# Shaping an antibody against a heavy-metal-associated domain

An aspartate sits in a loop between two cysteines, just before a helix begins. It marks the antibody's site on our target, a heavy-metal-associated domain-containing protein from Acidithiobacillus. All structures and outcomes here are computed, not measured.

Target sequence: MVHAASATSIFKVPSMSCGDKACETAIYIALHRMPGVEHIRIDDMKRTVTVTYDSKKMSAPVLLRTFQRIGYPASLVHG

Starting antibody Fv: VH: DVQLKQSGPGLVQPSQSLSITCTVSGFSLSTSVIHWVRQSPGKGLEWLGVILPAGMTLYNAAFISRLTISKDNSKSQVFFKMNSLQANDTGIYYCGRTEGRSGMAYWGQGTSVTVSS VL: DIQMTQTTSSLSASLGDRVTISCRASQDIYNRLNWYQQKPDGTVKLLIYYASNLQSGVPSRFSGSGSGTDYSLTISNLEQEDIATYFCQQGEGLPLTFGGGTKLEIK

Structure prediction before any mutation:
Amino acid sequence: MVHAASATSIFKVPSMSCGDKACETAIYIALHRMPGVEHIRIDDMKRTVTVTYDSKKMSAPVLLRTFQRIGYPASLVHG
Amino acid sequence: DVQLKQSGPGLVQPSQSLSITCTVSGFSLSTSVIHWVRQSPGKGLEWLGVILPAGMTLYNAAFISRLTISKDNSKSQVFFKMNSLQANDTGIYYCGRTEGRSGMAYWGQGTSVTVSS
Amino acid sequence: DIQMTQTTSSLSASLGDRVTISCRASQDIYNRLNWYQQKPDGTVKLLIYYASNLQSGVPSRFSGSGSGTDYSLTISNLEQEDIATYFCQQGEGLPLTFGGGTKLEIK
Repeated sequence: MVHAASATSIFKVPSMSCGDKACETAIYIALHRMPGVEHIRIDDMKRTVTVTYDSKKMSAPVLLRTFQRIGYPASLVHG
Repeated sequence: DVQLKQSGPGLVQPSQSLSITCTVSGFSLSTSVIHWVRQSPGKGLEWLGVILPAGMTLYNAAFISRLTISKDNSKSQVFFKMNSLQANDTGIYYCGRTEGRSGMAYWGQGTSVTVSS
Repeated sequence: DIQMTQTTSSLSASLGDRVTISCRASQDIYNRLNWYQQKPDGTVKLLIYYASNLQSGVPSRFSGSGSGTDYSLTISNLEQEDIATYFCQQGEGLPLTFGGGTKLEIK
């Protein structure tokens, strides 16, 4: 069920360079644990991560800091 | 000049722990993905686990109860510790670094480990 | 777990030959396949990544091909230094898994 407060942000993650599923798995685990995160889509070919979240509990700036903290700096492309 | 140099004991008694240090040079450990793999006569090459840039670890489920991988970025060292070794843990243990989408582009020289029966 | 199969465990060939080593995955791995060379002294070198890309510093007589579940490593114009064991490895899923290896001998 989609909440009225849901937002979607698209992040470019150029350092997503692990050469295997380990990097994607780590990113998924770190983001999935964050409050308000509802859906995560990782496109390793485009090096993008799409996050759908409850905007009352989470924001793009907090997500950007999370990417930085886990060692995969990101930039916001959309949302 | 990228290098991974391994140290650690070659002979281990049953039920004891194995400790291997992988010392890296030519790259920053703080931005690197380091995998551990072993090769044994009975099971060939087996992936054991990985330590990621910020220190998160992922382990092969078969080893998770007795394996710890850690690192010290300032010393450029990755630490591998495996407890409760048995004879079938005999083999060659490698650390390796991935680069881009290139798999393990750089391998340590290997640490030959014999668990005496 | 994704199983990687190299059905040929050893292969004998003559200098100058073209050899092909096969690797099959138990499911689609979307070209996330690497090839490694292990010399008799235990030294391991990456040859091919993402199924078909030649690693820097590897001779062009090495090439990789395939898709889906079926992949191959080809060595053209075989040289004495190519005596080694060749392993495939999938990067699509954890745990990472390797084929059993194909030992190449010159004769």

HC and LC mark the antibody's heavy and light chains, each numbered sequentially; residues without a chain label belong to the target. Initially, HC His35 hydrogen-bonds to that aspartate, Asp20, and LC Leu96 rests against it. CDR-H2 covers the neighbouring helix, while HC Arg101 reaches the backbone of Asp44.

## Mutant 1

Q: What does HC L52M do in CDR-H2?

A: It is predicted to be helpful, and is carried forward. Leucine touches Ala26, whereas the longer, flexible methionine also reaches Cys23, probably fitting the helix more closely. Elsewhere, HC Pro53 gains contact with Tyr72, and LC Glu92 loses its salt bridge to Lys21.

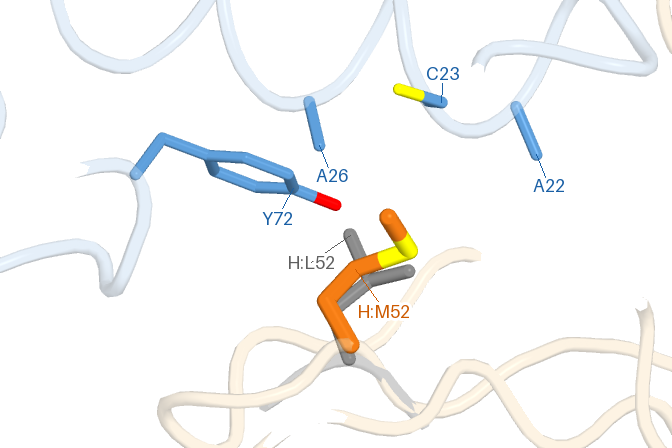
HC L52M, with the old side chain gray, the new one orange, and target Ala22, Cys23, Ala26 and Tyr72 blue. Here and below, any dashes link polar atoms that lie close in one sampled model; the text counts only contacts that most of the models share.

## Mutant 2

Q: How does LC G91E fare in CDR-L3?

A: It is predicted to bind far worse. The glycine's backbone hydrogen-bonds to that of Lys21, but the mutant cannot be placed reliably. A carboxylate near Asp20 may bring both repulsion and crowding.

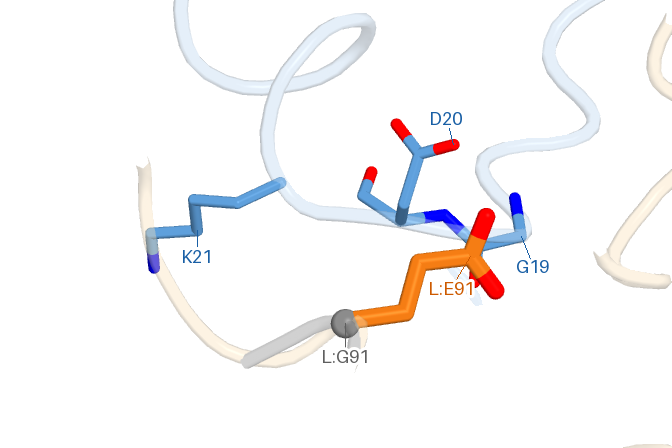
LC G91E, overlaid on the earlier pose, with Gly19, Asp20 and Lys21.

## Mutant 3

Q: What if HC E99Q removes a charge from CDR-H3?

A: The edit is predicted to be harmless, but brings no gain and is left behind. Neither side chain keeps contact with the target.

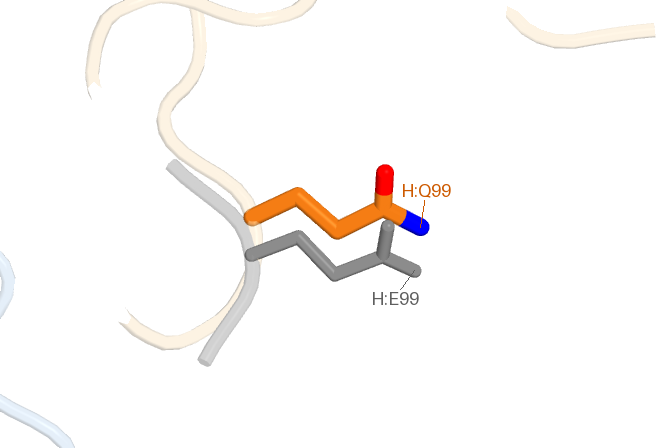
HC E99Q, with no target residue near enough to draw.

## Mutant 4

Q: What follows from HC T98Q and HC G100D in CDR-H3, plus LC N53R in CDR-L2?

A: Together they are predicted to destabilize the complex greatly. The old residues have little or no target contact. Now HC Gln98 hydrogen-bonds to the Ser17 backbone, HC Asp100 pairs with Arg47, and LC Arg53 brushes Met45. However, HC Arg101 loses its hydrogen bond and salt bridge to Asp44, which may outweigh those gains.

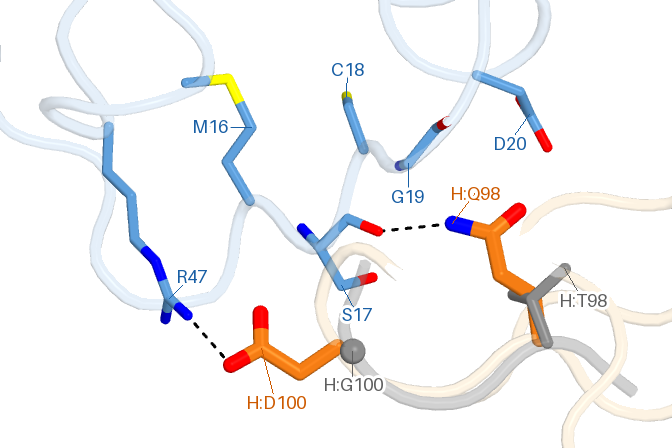
HC G100D and HC T98Q beside Ser17, Asp20 and Arg47.

## Mutant 5

Q: And HC E99R and HC G100L, with LC N31K in CDR-L1?

A: This mutant is predicted to bind worse. HC Arg99 and HC Leu100 only graze the surface around Ser17, and LC position 31 stays out of contact. The salt bridge from HC Arg101 to Asp44 disappears again.

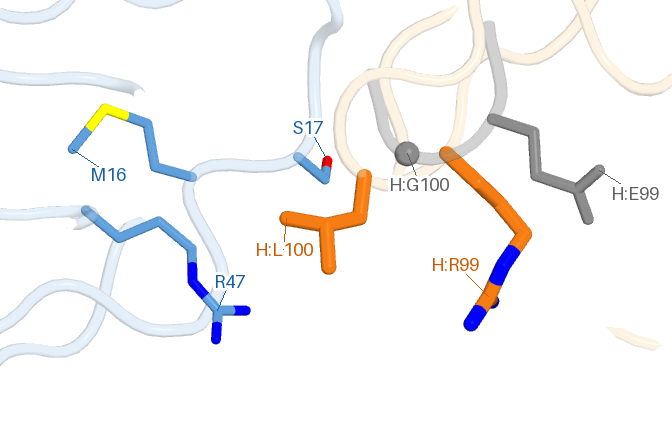
HC G100L and HC E99R near Met16, Ser17 and Arg47.

## Mutant 6

Q: What comes of HC P53W in CDR-H2?

A: It is predicted to be harmful. Tryptophan keeps proline's contact with Tyr72 and adds Met16, but HC Arg101 loses both links to Asp44. The bulky ring may shift how the antibody sits.

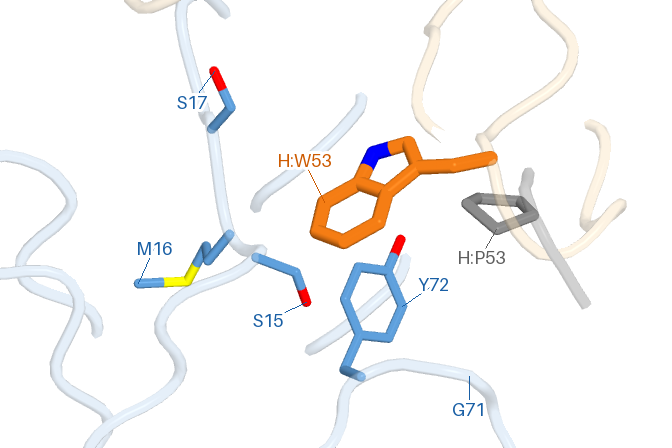
HC P53W with Met16 and Tyr72.

## Mutant 7

Q: How about HC L58F in CDR-H2, with LC G91L and LC G93T in CDR-L3?

A: The combination is predicted to destabilize the complex. HC position 58 keeps Thr25 but trades Ala22 for Ala26 and Ile29. LC Leu91 retains the Lys21 backbone bond and meets Gly19 and Asp20, while LC position 93 still only skims Lys21. LC Leu94 loses Thr25. No single edit can be blamed.

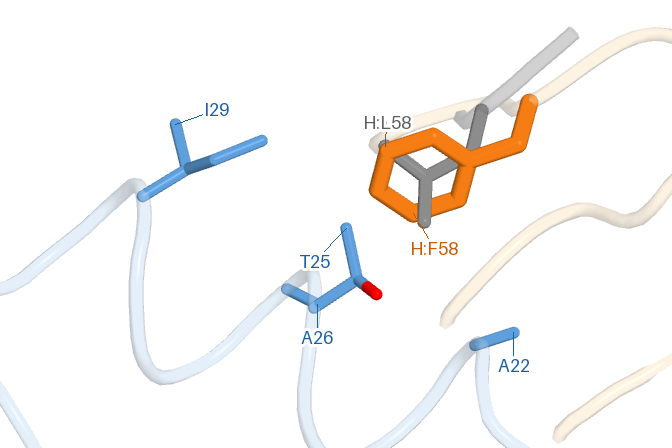
HC L58F among Ala22, Thr25, Ala26 and Ile29.

## Mutant 8

Q: What happens with HC M52F, LC G91Y and, also in CDR-L3, LC L96K?

A: Much worse binding is predicted, with no dependable arrangement of the complex. The old residues touch Asp20, Lys21, Cys23 and Ala26; two aromatic rings and a lysine may overcrowd that patch.

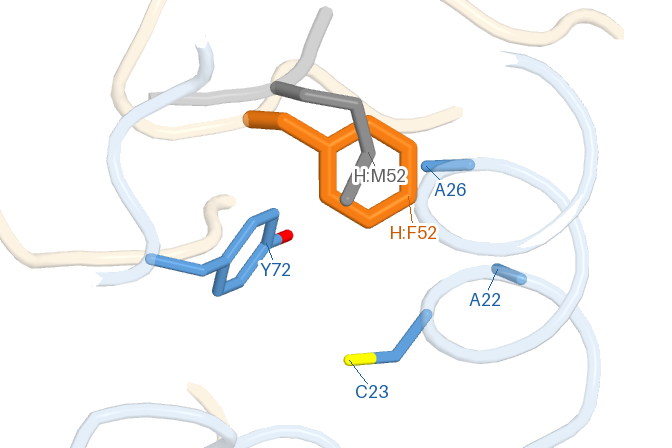
HC M52F with Ala22, Cys23, Ala26 and Tyr72.

## Mutant 9

Q: What does LC G91N do alone?

A: The prediction is that it is harmful. Asparagine hydrogen-bonds to the backbone of Gly19 as well as Lys21, and leans on Asp20. Yet HC Arg101 loses its Asp44 salt bridge, possibly the costlier change.

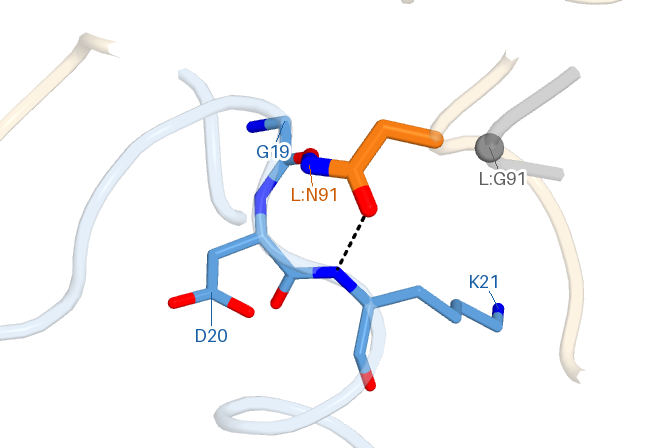
LC G91N beside Gly19, Asp20 and Lys21.

## Mutant 10

Q: And if LC G93D adds a charge to CDR-L3?

A: Predicted binding is about the same, so glycine stays. Both residues merely brush Lys21, and aspartate forms no salt bridge with it despite the opposite charge.

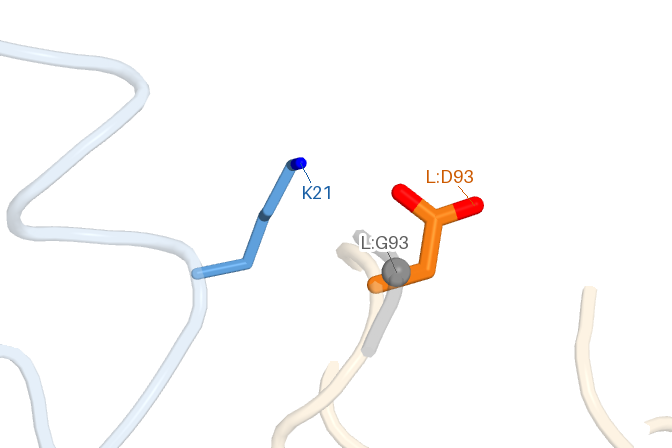
LC G93D near Lys21.

## Mutant 11

Q: What is the effect of LC R32N in CDR-L1?

A: It is predicted to destabilize the complex. In the best design so far, this arginine forms a salt bridge with Glu24. The shorter, neutral asparagine only grazes Gly19 and Asp20. HC Arg101 also loses its Asp44 backbone bond, though it no longer lies close to the like-charged Arg47.

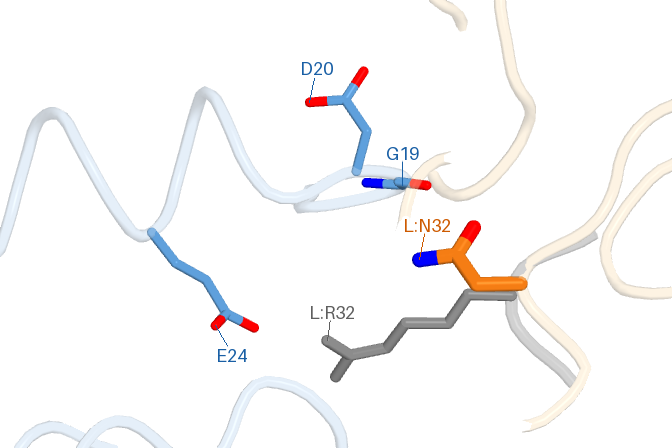
LC R32N with Gly19, Asp20 and Glu24.

## Mutant 12

Q: How does LC L96I compare?

A: This swap is predicted to be neutral and is not kept. Both isomers rest against Asp20, apparently about equally well.

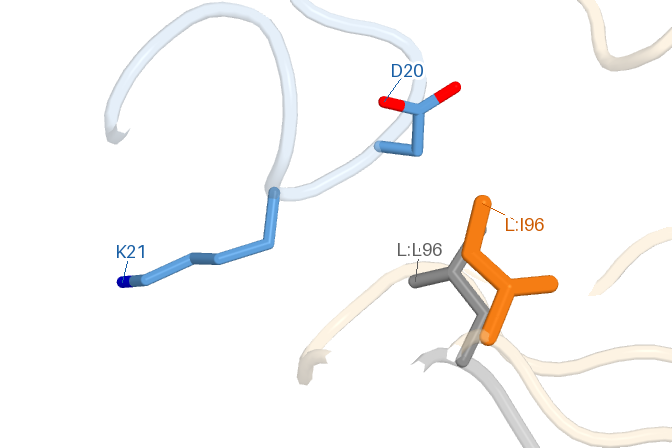
LC L96I beside Asp20 and Lys21.

## Mutant 13

Q: What if HC A54G takes a methyl group from CDR-H2?

A: It is predicted to stabilize the complex, and joins HC L52M in the best design so far. Alanine's packing against Ile70 gives way to a hydrogen bond between the two backbones. Glycine's small size and flexibility probably permit the closer approach.

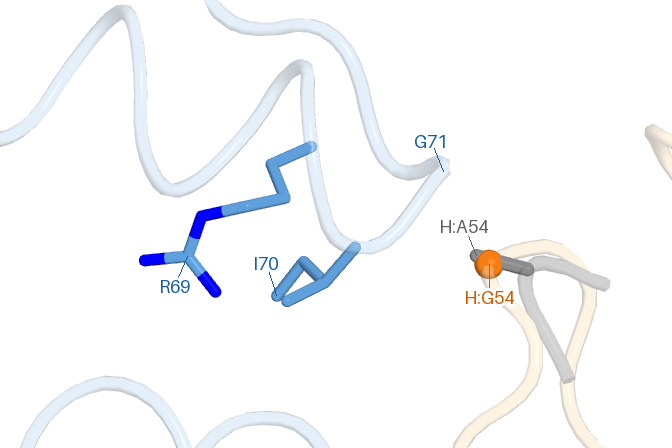
HC A54G with Arg69, Ile70 and Gly71.

## Mutant 14

Q: Where do HC M56D in CDR-H2, HC R101E in CDR-H3 and LC L96H lead?

A: They are predicted to be very harmful, and no trustworthy pose emerges. Previously, HC Met56 covers Ala26 and Ala30, HC Arg101 pairs with Asp44, and LC Leu96 touches Asp20. Acids would plausibly suit neither the nonpolar patch nor Asp44, but the edits' effects cannot be separated.

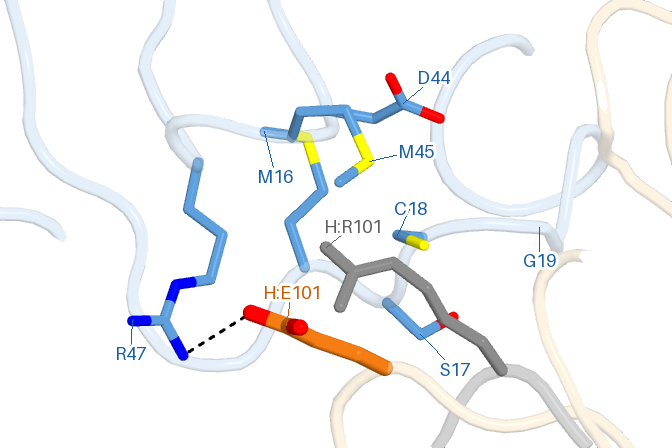
HC R101E with Ser17, Asp44, Met45 and Arg47.

## Mutant 15

Q: What about HC G100P?

A: The mutant is predicted to bind worse. Glycine lightly touches Ser17 and Gly19; proline presses against Ser17, while HC Arg101 loses its own Ser17 contact and its Asp44 salt bridge. The ring may displace its neighbour.

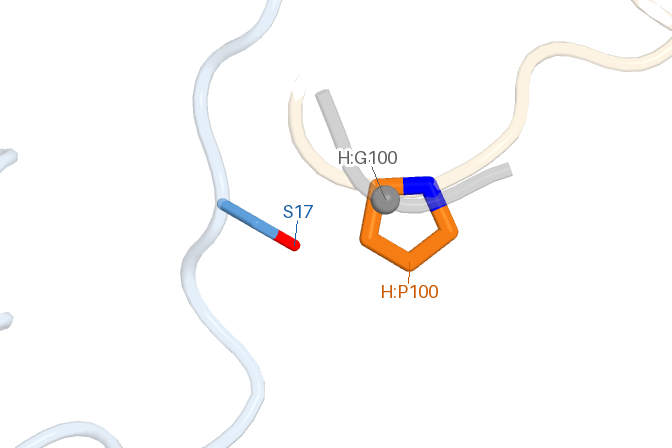
HC G100P next to Ser17.

## Mutant 16

Q: What results from HC T57V in CDR-H2, with LC N53R and LC G91P?

A: Better binding is predicted, and all three are carried forward. LC Pro91 keeps the Lys21 backbone bond and settles against Asp20; the other two positions make no lasting contact before or after. HC Met52 gains Ala22, while LC Arg32 loses its Glu24 salt bridge. Proline may brace the loop, but it is never tested alone.

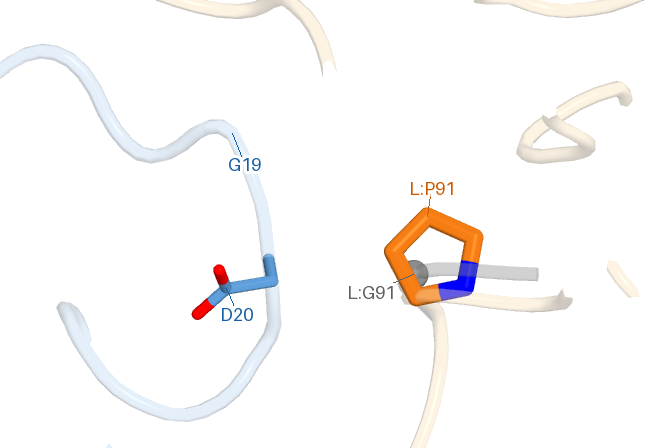
LC G91P beside Gly19 and Asp20.

## Mutant 17

Q: How does HC G100I fare?

A: It is predicted to destabilize the complex severely. Isoleucine lies against Ser17, which glycine only skims, and HC Val50 gains Ala22. HC Arg101 again loses its Asp44 salt bridge, suggesting that a side chain here disturbs the arginine.

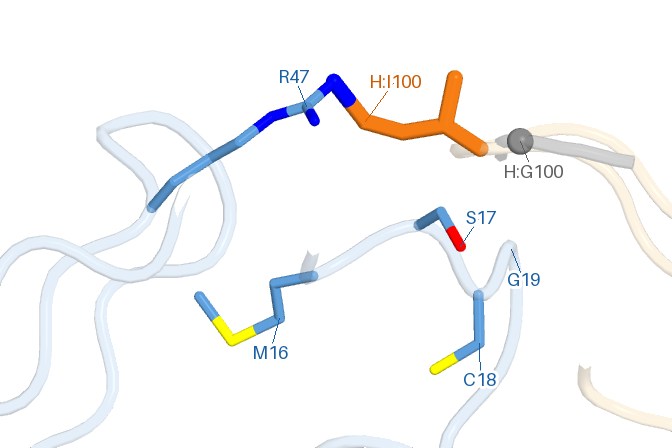
HC G100I with Ser17, Cys18, Gly19 and Arg47.

## What this target wants

The overall best is mutant 16, carrying HC L52M, HC A54G, HC T57V, LC N53R and LC G91P. It is predicted to bind far better than the start, with a confidently modelled interface.

Final sequence: VH: DVQLKQSGPGLVQPSQSLSITCTVSGFSLSTSVIHWVRQSPGKGLEWLGVIMPGGMVLYNAAFISRLTISKDNSKSQVFFKMNSLQANDTGIYYCGRTEGRSGMAYWGQGTSVTVSS VL: DIQMTQTTSSLSASLGDRVTISCRASQDIYNRLNWYQQKPDGTVKLLIYYASRLQSGVPSRFSGSGSGTDYSLTISNLEQEDIATYFCQQPEGLPLTFGGGTKLEIK

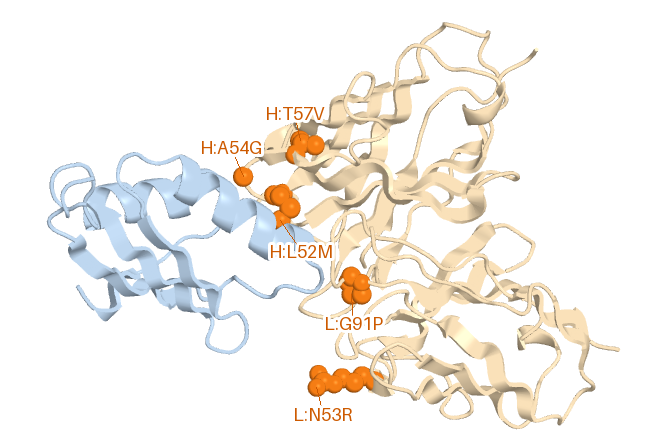
The final complex, with the target pale blue, the antibody pale orange and the changed side chains as orange spheres.

Along the helix from Ala22 to Ala30, the predictions favor nonpolar, nonaromatic side chains: HC Met52, HC Met56, HC Leu58 and LC Leu94. Nearby, HC Pro53 meets Tyr72, and glycine at HC position 54 allows a backbone bond to Ile70.

Around Asp20, they favor a hydrogen bond from HC His35 and compact packing from LC Pro91 and a leucine or isoleucine at LC position 96. Glutamate and asparagine are disfavored at LC position 91, as are asparagine at LC position 32 and tryptophan at HC position 53.

At Asp44, they favor the long, positive HC Arg101, with glycine before it. Every mutant that replaces HC Gly100 loses that salt bridge and is predicted to bind worse, so avoid gaining new contacts at this pairing's expense.